Scientist: The target is an SCP2 sterol-binding domain-containing protein from Acidithiobacillus: MERFLSIPWMEAYAAHCSADEALAAALKGFNASIEYGWLDTDYPNVYLTLVNGLPHGVTETLPKKAQLRVHASRETWMRIHQRELSGKKAFLTQQLQFRGSMLTLLKYMDPFNATFRRMGDIPANF

The starting minibinder is: SLDAKAFLRDEKNRELTNIVINYELARSAGDDDDDDLAEALASFEKDLLKYFSKKEIDELIAALKA

Here is the predicted structure of the unmutated complex.
Amino acid sequence: MERFLSIPWMEAYAAHCSADEALAAALKGFNASIEYGWLDTDYPNVYLTLVNGLPHGVTETLPKKAQLRVHASRETWMRIHQRELSGKKAFLTQQLQFRGSMLTLLKYMDPFNATFRRMGDIPANF
Amino acid sequence: SLDAKAFLRDEKNRELTNIVINYELARSAGDDDDDDLAEALASFEKDLLKYFSKKEIDELIAALKA
Repeated sequence: MERFLSIPWMEAYAAHCSADEALAAALKGFNASIEYGWLDTDYPNVYLTLVNGLPHGVTETLPKKAQLRVHASRETWMRIHQRELSGKKAFLTQQLQFRGSMLTLLKYMDPFNATFRRMGDIPANF
Repeated sequence: SLDAKAFLRDEKNRELTNIVINYELARSAGDDDDDDLAEALASFEKDLLKYFSKKEIDELIAALKA
């Protein structure tokens, strides 16, 4: 069982999401590096690069452009992983801190919310 | 009246434009009734109603999606 948002955890999570054909189709056209991070824990950030909605690398080193950033407390990430709190609700109640294009968020919020729900499919330590 | 496209393009209005986006995201959630989401939606609506009528809010949302 890997730590939540570790490189091996994120690699398993990204592979799991890319195997979902409907989710992959909904993310088609999305090209960005996404920073996943912590508000209250000194774990390193992890970066997932998506090209046309598909995973093209996971790193703890800042990519050339990290266009989107999402941060939450350990407790908030645990609640999202347990599906007690959706990603959309976490964002709208300011428990998930987003930095990036708000128009991109508006366009892709439904598939992003589905990816947050899929986090609970991959076992994790916190 | 309101020129919604001009309003949304003006960077001076970014904070209000972000509230319009948040309002639409909360309104279009499609989830079961949830007290925290309903409270967030009401708060966004209250903030927008300080500046816009309900009709004008609908015009801003339509312009965002055009």

How does it sit?

Colleague: Structures and outcomes here are all computed predictions, with nothing measured in a lab. On the binder's second helix, Ile21, Asn22, Leu25 and Ala26 cover a hydrophobic patch: the target's Phe91, Leu92, Met102, Leu103, Leu105, Leu106 and Met109. From the third helix, binder Leu37 and Phe44 also reach Leu92, while binder Asp34 and Asp36 form salt bridges with target Lys89.

Scientist: Take Leu25His/Asp36Gln/Leu64Phe. Leu25 lies against target Leu105, Leu106 and Met109, Asp36 pairs with Lys89, and Leu64 grazes Leu103. Is this variant better or worse?

Colleague: It is predicted to be far worse, with no reliable placement. Putting polar histidine on a greasy patch and removing a salt bridge are both plausible causes.

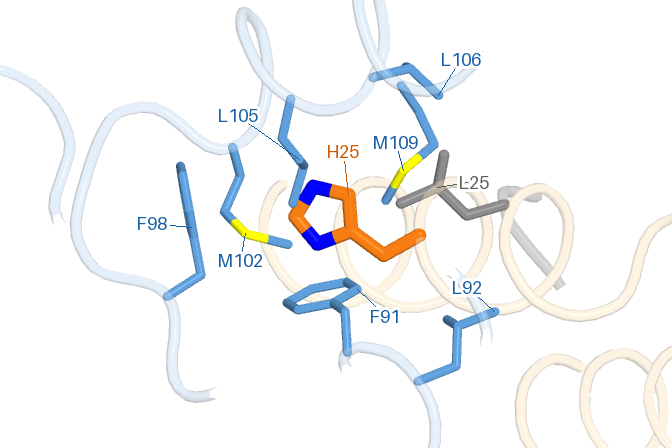
Leu25His overlaid on the starting pose near target Leu105, Leu106 and Met109, with the old side chain gray, the new orange and target residues blue. Each close-up shows one of several predicted models, with close polar atoms joined by dashes; the text goes by what most predictions agree on, which may be fewer bonds.

Scientist: How does binding shift with Ile21Thr/Ala26Ile/Asp31Ala? Ile21 touches target Met102, Leu103 and Leu106, Ala26 meets Leu92, and Asp31 has no lasting partner.

Colleague: Predicted binding shifts sharply downward, and the pose is uncertain. Threonine offers less hydrophobic surface, and isoleucine may crowd Leu92.

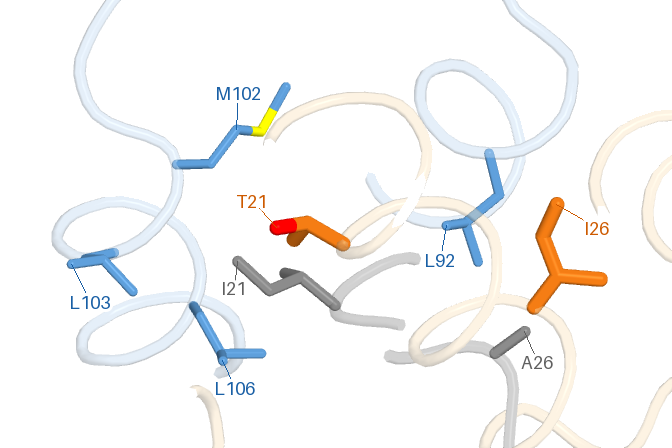
Ile21Thr and Ala26Ile with target Leu92, Met102, Leu103 and Leu106.

Scientist: Leu25 and Ala26 sit on the patch, and Ala29 brushes target Lys88. What happens with Leu25Val/Ala26Leu/Ala29Tyr?

Colleague: Expected binding decreases steeply, leaving no trustworthy pose. Valine may be too short, or the two bulkier replacements may hold the helix away.

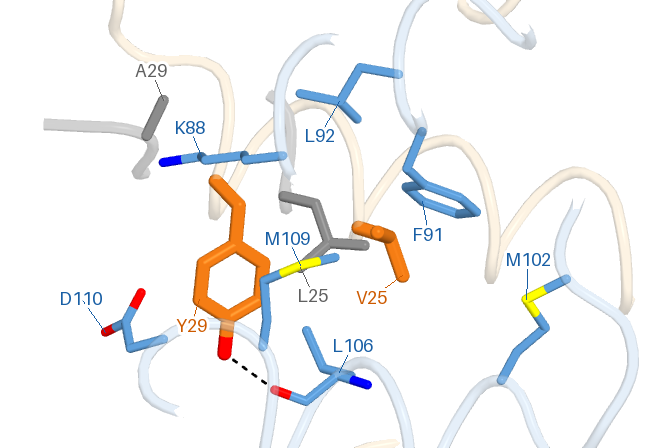
Leu25Val and Ala29Tyr near target Lys88, Leu106 and Met109.

Scientist: Does Asn22Lys/Ser28Glu/Asp32Glu retain, exceed or fall short of the starting design's binding? Asn22 touches target Phe91, Ser28 skims Lys88, and loop residue Asp32 is free.

Colleague: It exceeds it in the prediction and becomes the current lead. Lys22 reaches both Phe91 and Met102, Glu28 still only skims Lys88, Glu32 stays free, and Leu25 loses Leu105. Lysine's long carbon chain may cover the patch better, though no mutation is isolated.

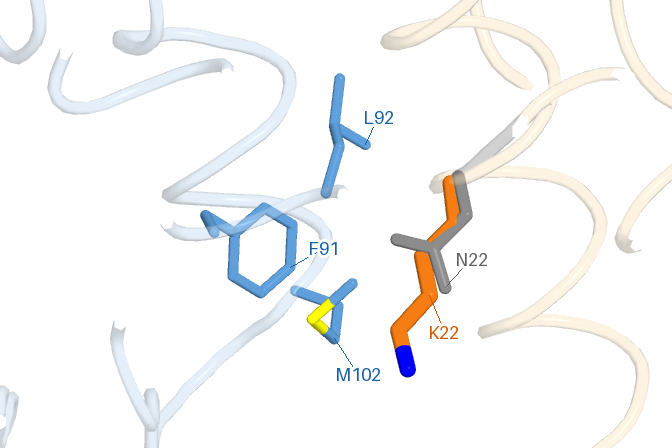
Asn22Lys beside target Phe91 and Met102.

Scientist: Is Glu39Ala/Phe44Tyr/Ile61Val better or worse than the current lead? Of these, only Phe44 touches the target, lightly, at Leu92.

Colleague: Its modelled binding is worse. Tyr44 hydrogen-bonds to Leu92's backbone, while Ala39 and Val61 make no contact. That bond may not repay the cost of taking a hydroxyl out of water.

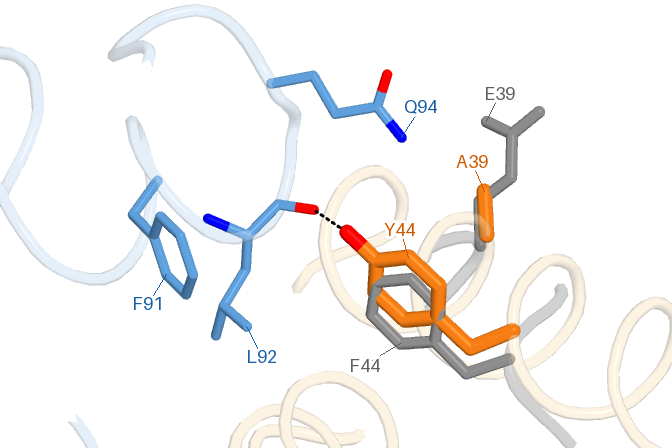
Phe44Tyr and Glu39Ala with target Phe91, Leu92 and Gln94.

Scientist: Ala26 faces target Leu92, and Asp34 and Asp36 hold Lys89. Which way does Ala26Gln/Asp34Asn/Asp36Glu shift binding?

Colleague: Far downward, by prediction, with no settled pose. Asparagine removes a charge beside Lys89, and glutamine is probably too large at 26.

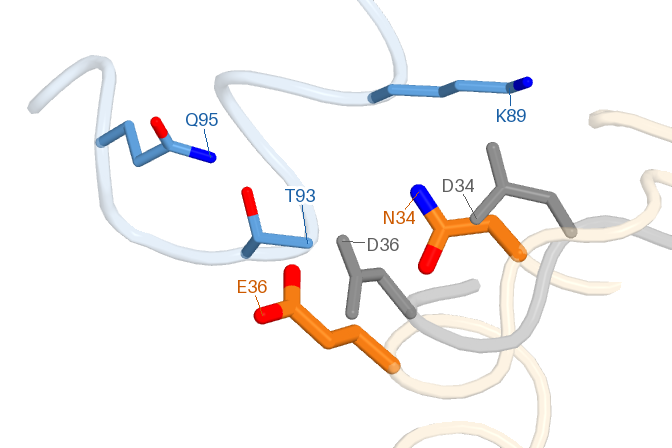
Asp36Glu and Asp34Asn near target Lys89, Thr93 and Gln95.

Scientist: Suppose I introduce Lys22Arg/Asp34Phe/Leu64Arg. Lys22 spans target Phe91 and Met102, Asp34 pairs with Lys89, and Leu64 grazes Leu103 and Leu106. What happens?

Colleague: Computed binding drops heavily, and placement is unreliable. Losing a salt bridge or bringing charge to the leucines could explain it, so Arg22 cannot be judged alone.

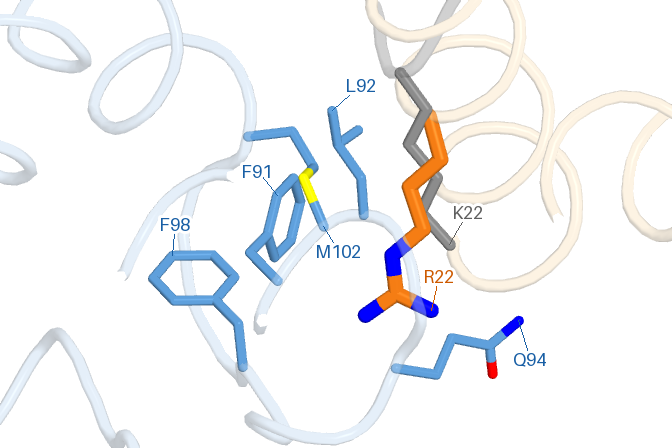
Lys22Arg near target Phe91 and Met102.

Scientist: Does Leu8Val/Arg9Lys/Glu11Pro match, exceed or fall short of the current lead? These lie in the first helix and following loop, without steady target contacts.

Colleague: It is predicted to exceed it and becomes the current lead. The new residues make no steady contacts either, so contacts don't explain the gain. Proline might stiffen the loop, but that is a guess.

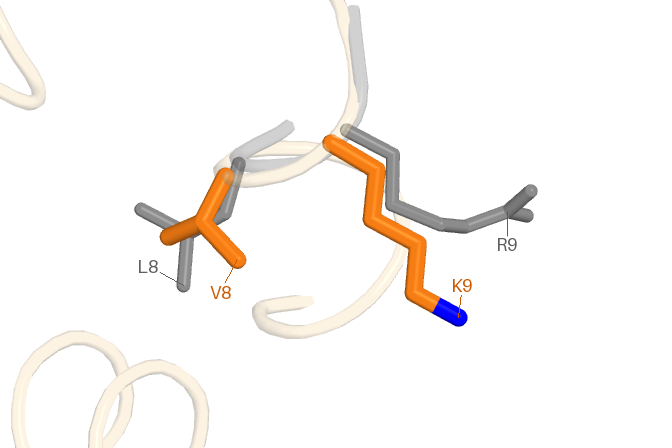
Leu8Val and Arg9Lys, with no target residue close enough to draw.

Scientist: Is Leu25Arg/Leu37Phe/Leu64Ala better or worse? Leu25 now rests on target Leu106 and Met109, Leu37 on Lys89 and Leu92, and Leu64 on Leu103.

Colleague: Far worse in the prediction, with no dependable pose. Arginine's charge probably suits the patch poorly, though the other mutations also disturb hydrophobic contacts.

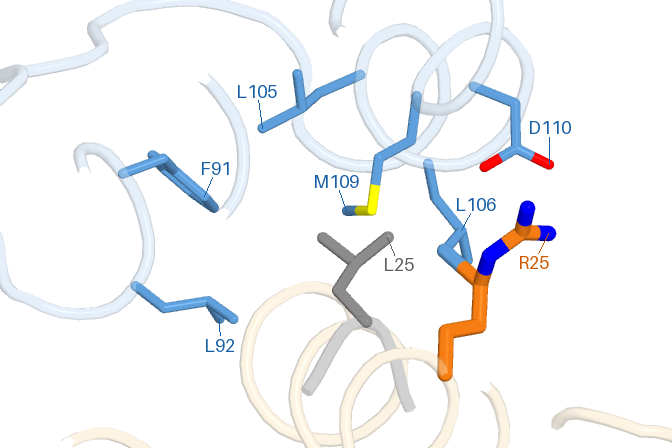
Leu25Arg near target Leu105, Leu106 and Met109.

Scientist: How does binding shift with Glu24Ala/Ala26Val/Leu64Ile? The old residues touch target Leu106, Leu92 and Leu103, respectively.

Colleague: Modelled binding shifts well downward. Val26 keeps Leu92, but Ala24 and Ile64 lose contact, Lys22 loses Met102, and Leu25 loses Met109. Binder Ala40 and Phe44 gain target Thr93 and Gln94, suggesting that the binder tilts, perhaps pushed by valine.

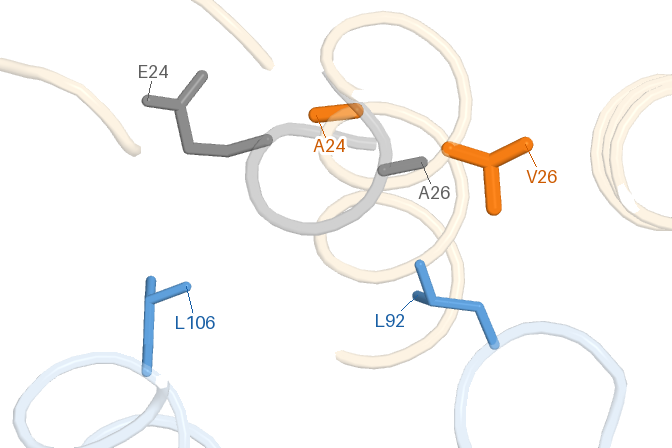
Ala26Val and Glu24Ala with target Leu92 and Leu106.

Scientist: Lys22 lies across target Phe91 and Met102, Phe44 meets Leu92, and Lys54 is free. What does Lys22Phe/Phe44Tyr/Lys54Ile do?

Colleague: Predicted binding decreases greatly. Phe22 keeps both partners, Tyr44 again bonds to Leu92's backbone, Ile54 is free, and Leu25 gains Phe91. These contacts don't explain the drop, although both Tyr44 variants fare poorly.

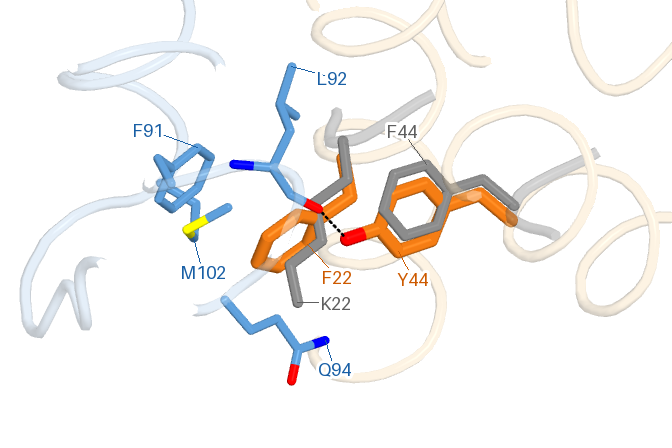
Lys22Phe and Phe44Tyr with target Phe91, Leu92 and Met102.

Scientist: Does Leu25Arg/Ala26Thr/Lys65Arg retain, exceed or fall short of the lead's binding? Leu25 covers target Leu106 and Met109, Ala26 meets Leu92, and Lys65 touches Leu106.

Colleague: It is expected to fall far short, and its position is unresolved. Charge at 25 and extra bulk at 26 are again the likely problems.

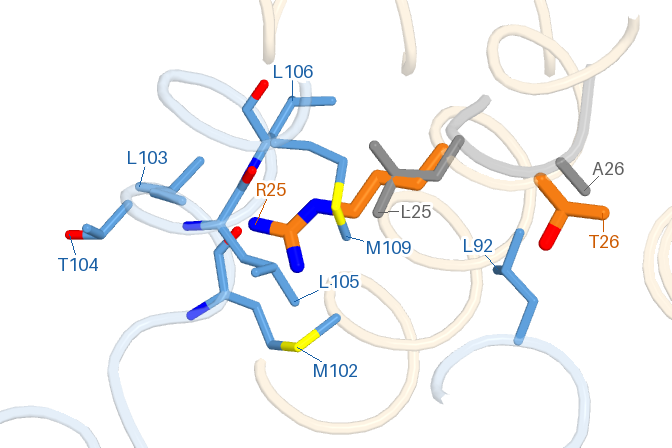
Leu25Arg and Ala26Thr overlaid on the lead's pose near target Leu92, Leu106 and Met109.

Scientist: Is Leu37Phe/Phe44Ile/Leu64His better or worse? Leu37 and Phe44 share target Leu92, Leu37 also meets Lys89, and Leu64 touches Leu103.

Colleague: Its predicted binding is much worse, without a credible pose. All three stay at least fairly bulky, so the fit around Leu92 may depend on shape, and histidine may be too polar for Leu103.

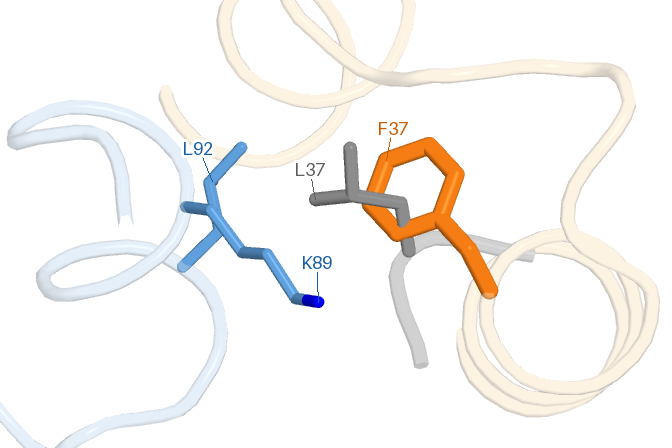
Leu37Phe overlaid on the lead's pose beside target Lys89 and Leu92.

Scientist: How does Lys22Glu/Asp34Asn/Leu37Ala shift binding? Lys22 touches target Phe91 and Met102, Asp34 and Leu37 meet Lys89, and Leu37 also reaches Leu92.

Colleague: Strongly downward in the prediction, and the binder sits differently. Glu22 moves to Leu106 and Met109, while Asn34 and Ala37 lose contact. Weakening the hold on Lys89 may let it slide.

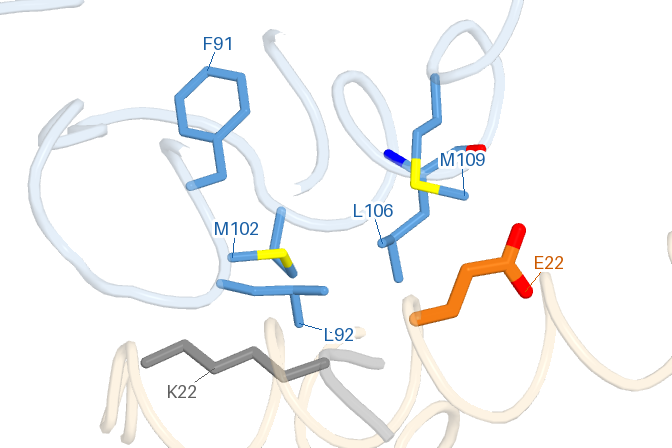
Lys22Glu with target Phe91, Met102, Leu106 and Met109.

Scientist: What happens with Ile21Tyr/Lys22Val/Asp34Phe? Ile21 contacts target Met102 and Leu106, Lys22 contacts Phe91 and Met102, and Asp34 pairs with Lys89.

Colleague: Computed binding falls steeply, with no clear placement. Tyrosine may be too big, valine too short, and phenylalanine cannot form the salt bridge.

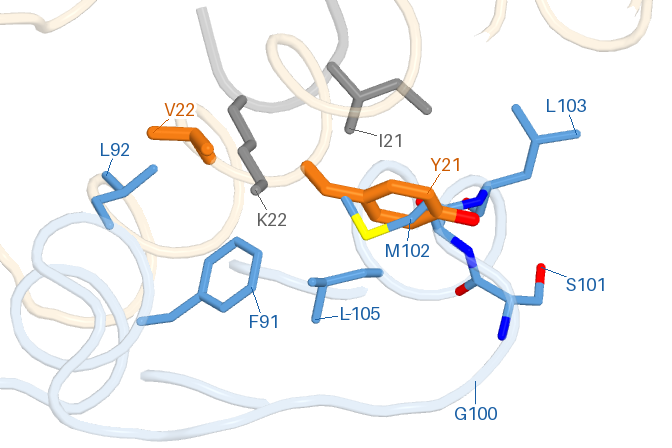
Lys22Val and Ile21Tyr overlaid on the lead's pose near target Phe91, Met102 and Leu103.

Scientist: Does Ile21Leu/Asp36Glu/Phe44Glu match, exceed or fall short of the lead? Ile21 rests on target Met102 and Leu106, Asp36 holds Lys89, and Phe44 meets Leu92.

Colleague: It is predicted to fall far short. Leu21 and Glu36 keep those contacts, but Glu44 leaves Leu92 and only brushes Gln94, and Lys22 loses Met102. Replacing the ring with a charge is the likeliest cause.

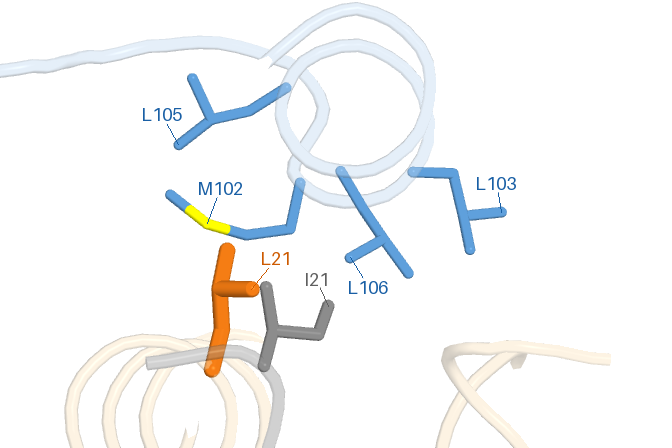
Ile21Leu with target Met102, Leu103, Leu105 and Leu106.

Scientist: Which design is best overall?

Colleague: The one carrying Leu8Val/Arg9Lys/Glu11Pro/Asn22Lys/Ser28Glu/Asp32Glu, with a confidently modelled interface and far better predicted binding than the start: SLDAKAFVKDPKNRELTNIVIKYELAREAGDEDDDDLAEALASFEKDLLKYFSKKEIDELIAALKA

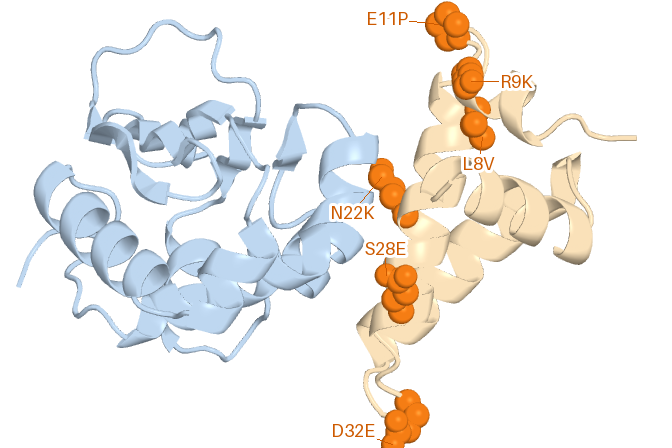
The final complex, with the target pale blue, the binder pale orange and the mutated side chains as orange spheres.

Scientist: So what does this target want from a binder?

Colleague: The predictions favor closely fitted hydrophobic cover. Binder Ile21 and Leu25 lie across target Met102, Leu106 and Met109, and Lys22 spans Phe91 and Met102. Small Ala26, Leu37 and aromatic Phe44 surround target Leu92, and Leu64 meets Leu103. Binder Asn18, Glu24 and Lys65 add contacts with Met102 or Leu106. At the edge, the predictions favor acids at 34 and 36 to pair with target Lys89.

They disfavor anything larger than alanine at 26, polar or shorter side chains at 25, loss of charge at 34 or 36, and tyrosine or glutamate at 44. Every step changes three residues together, so each single-position preference remains an inference.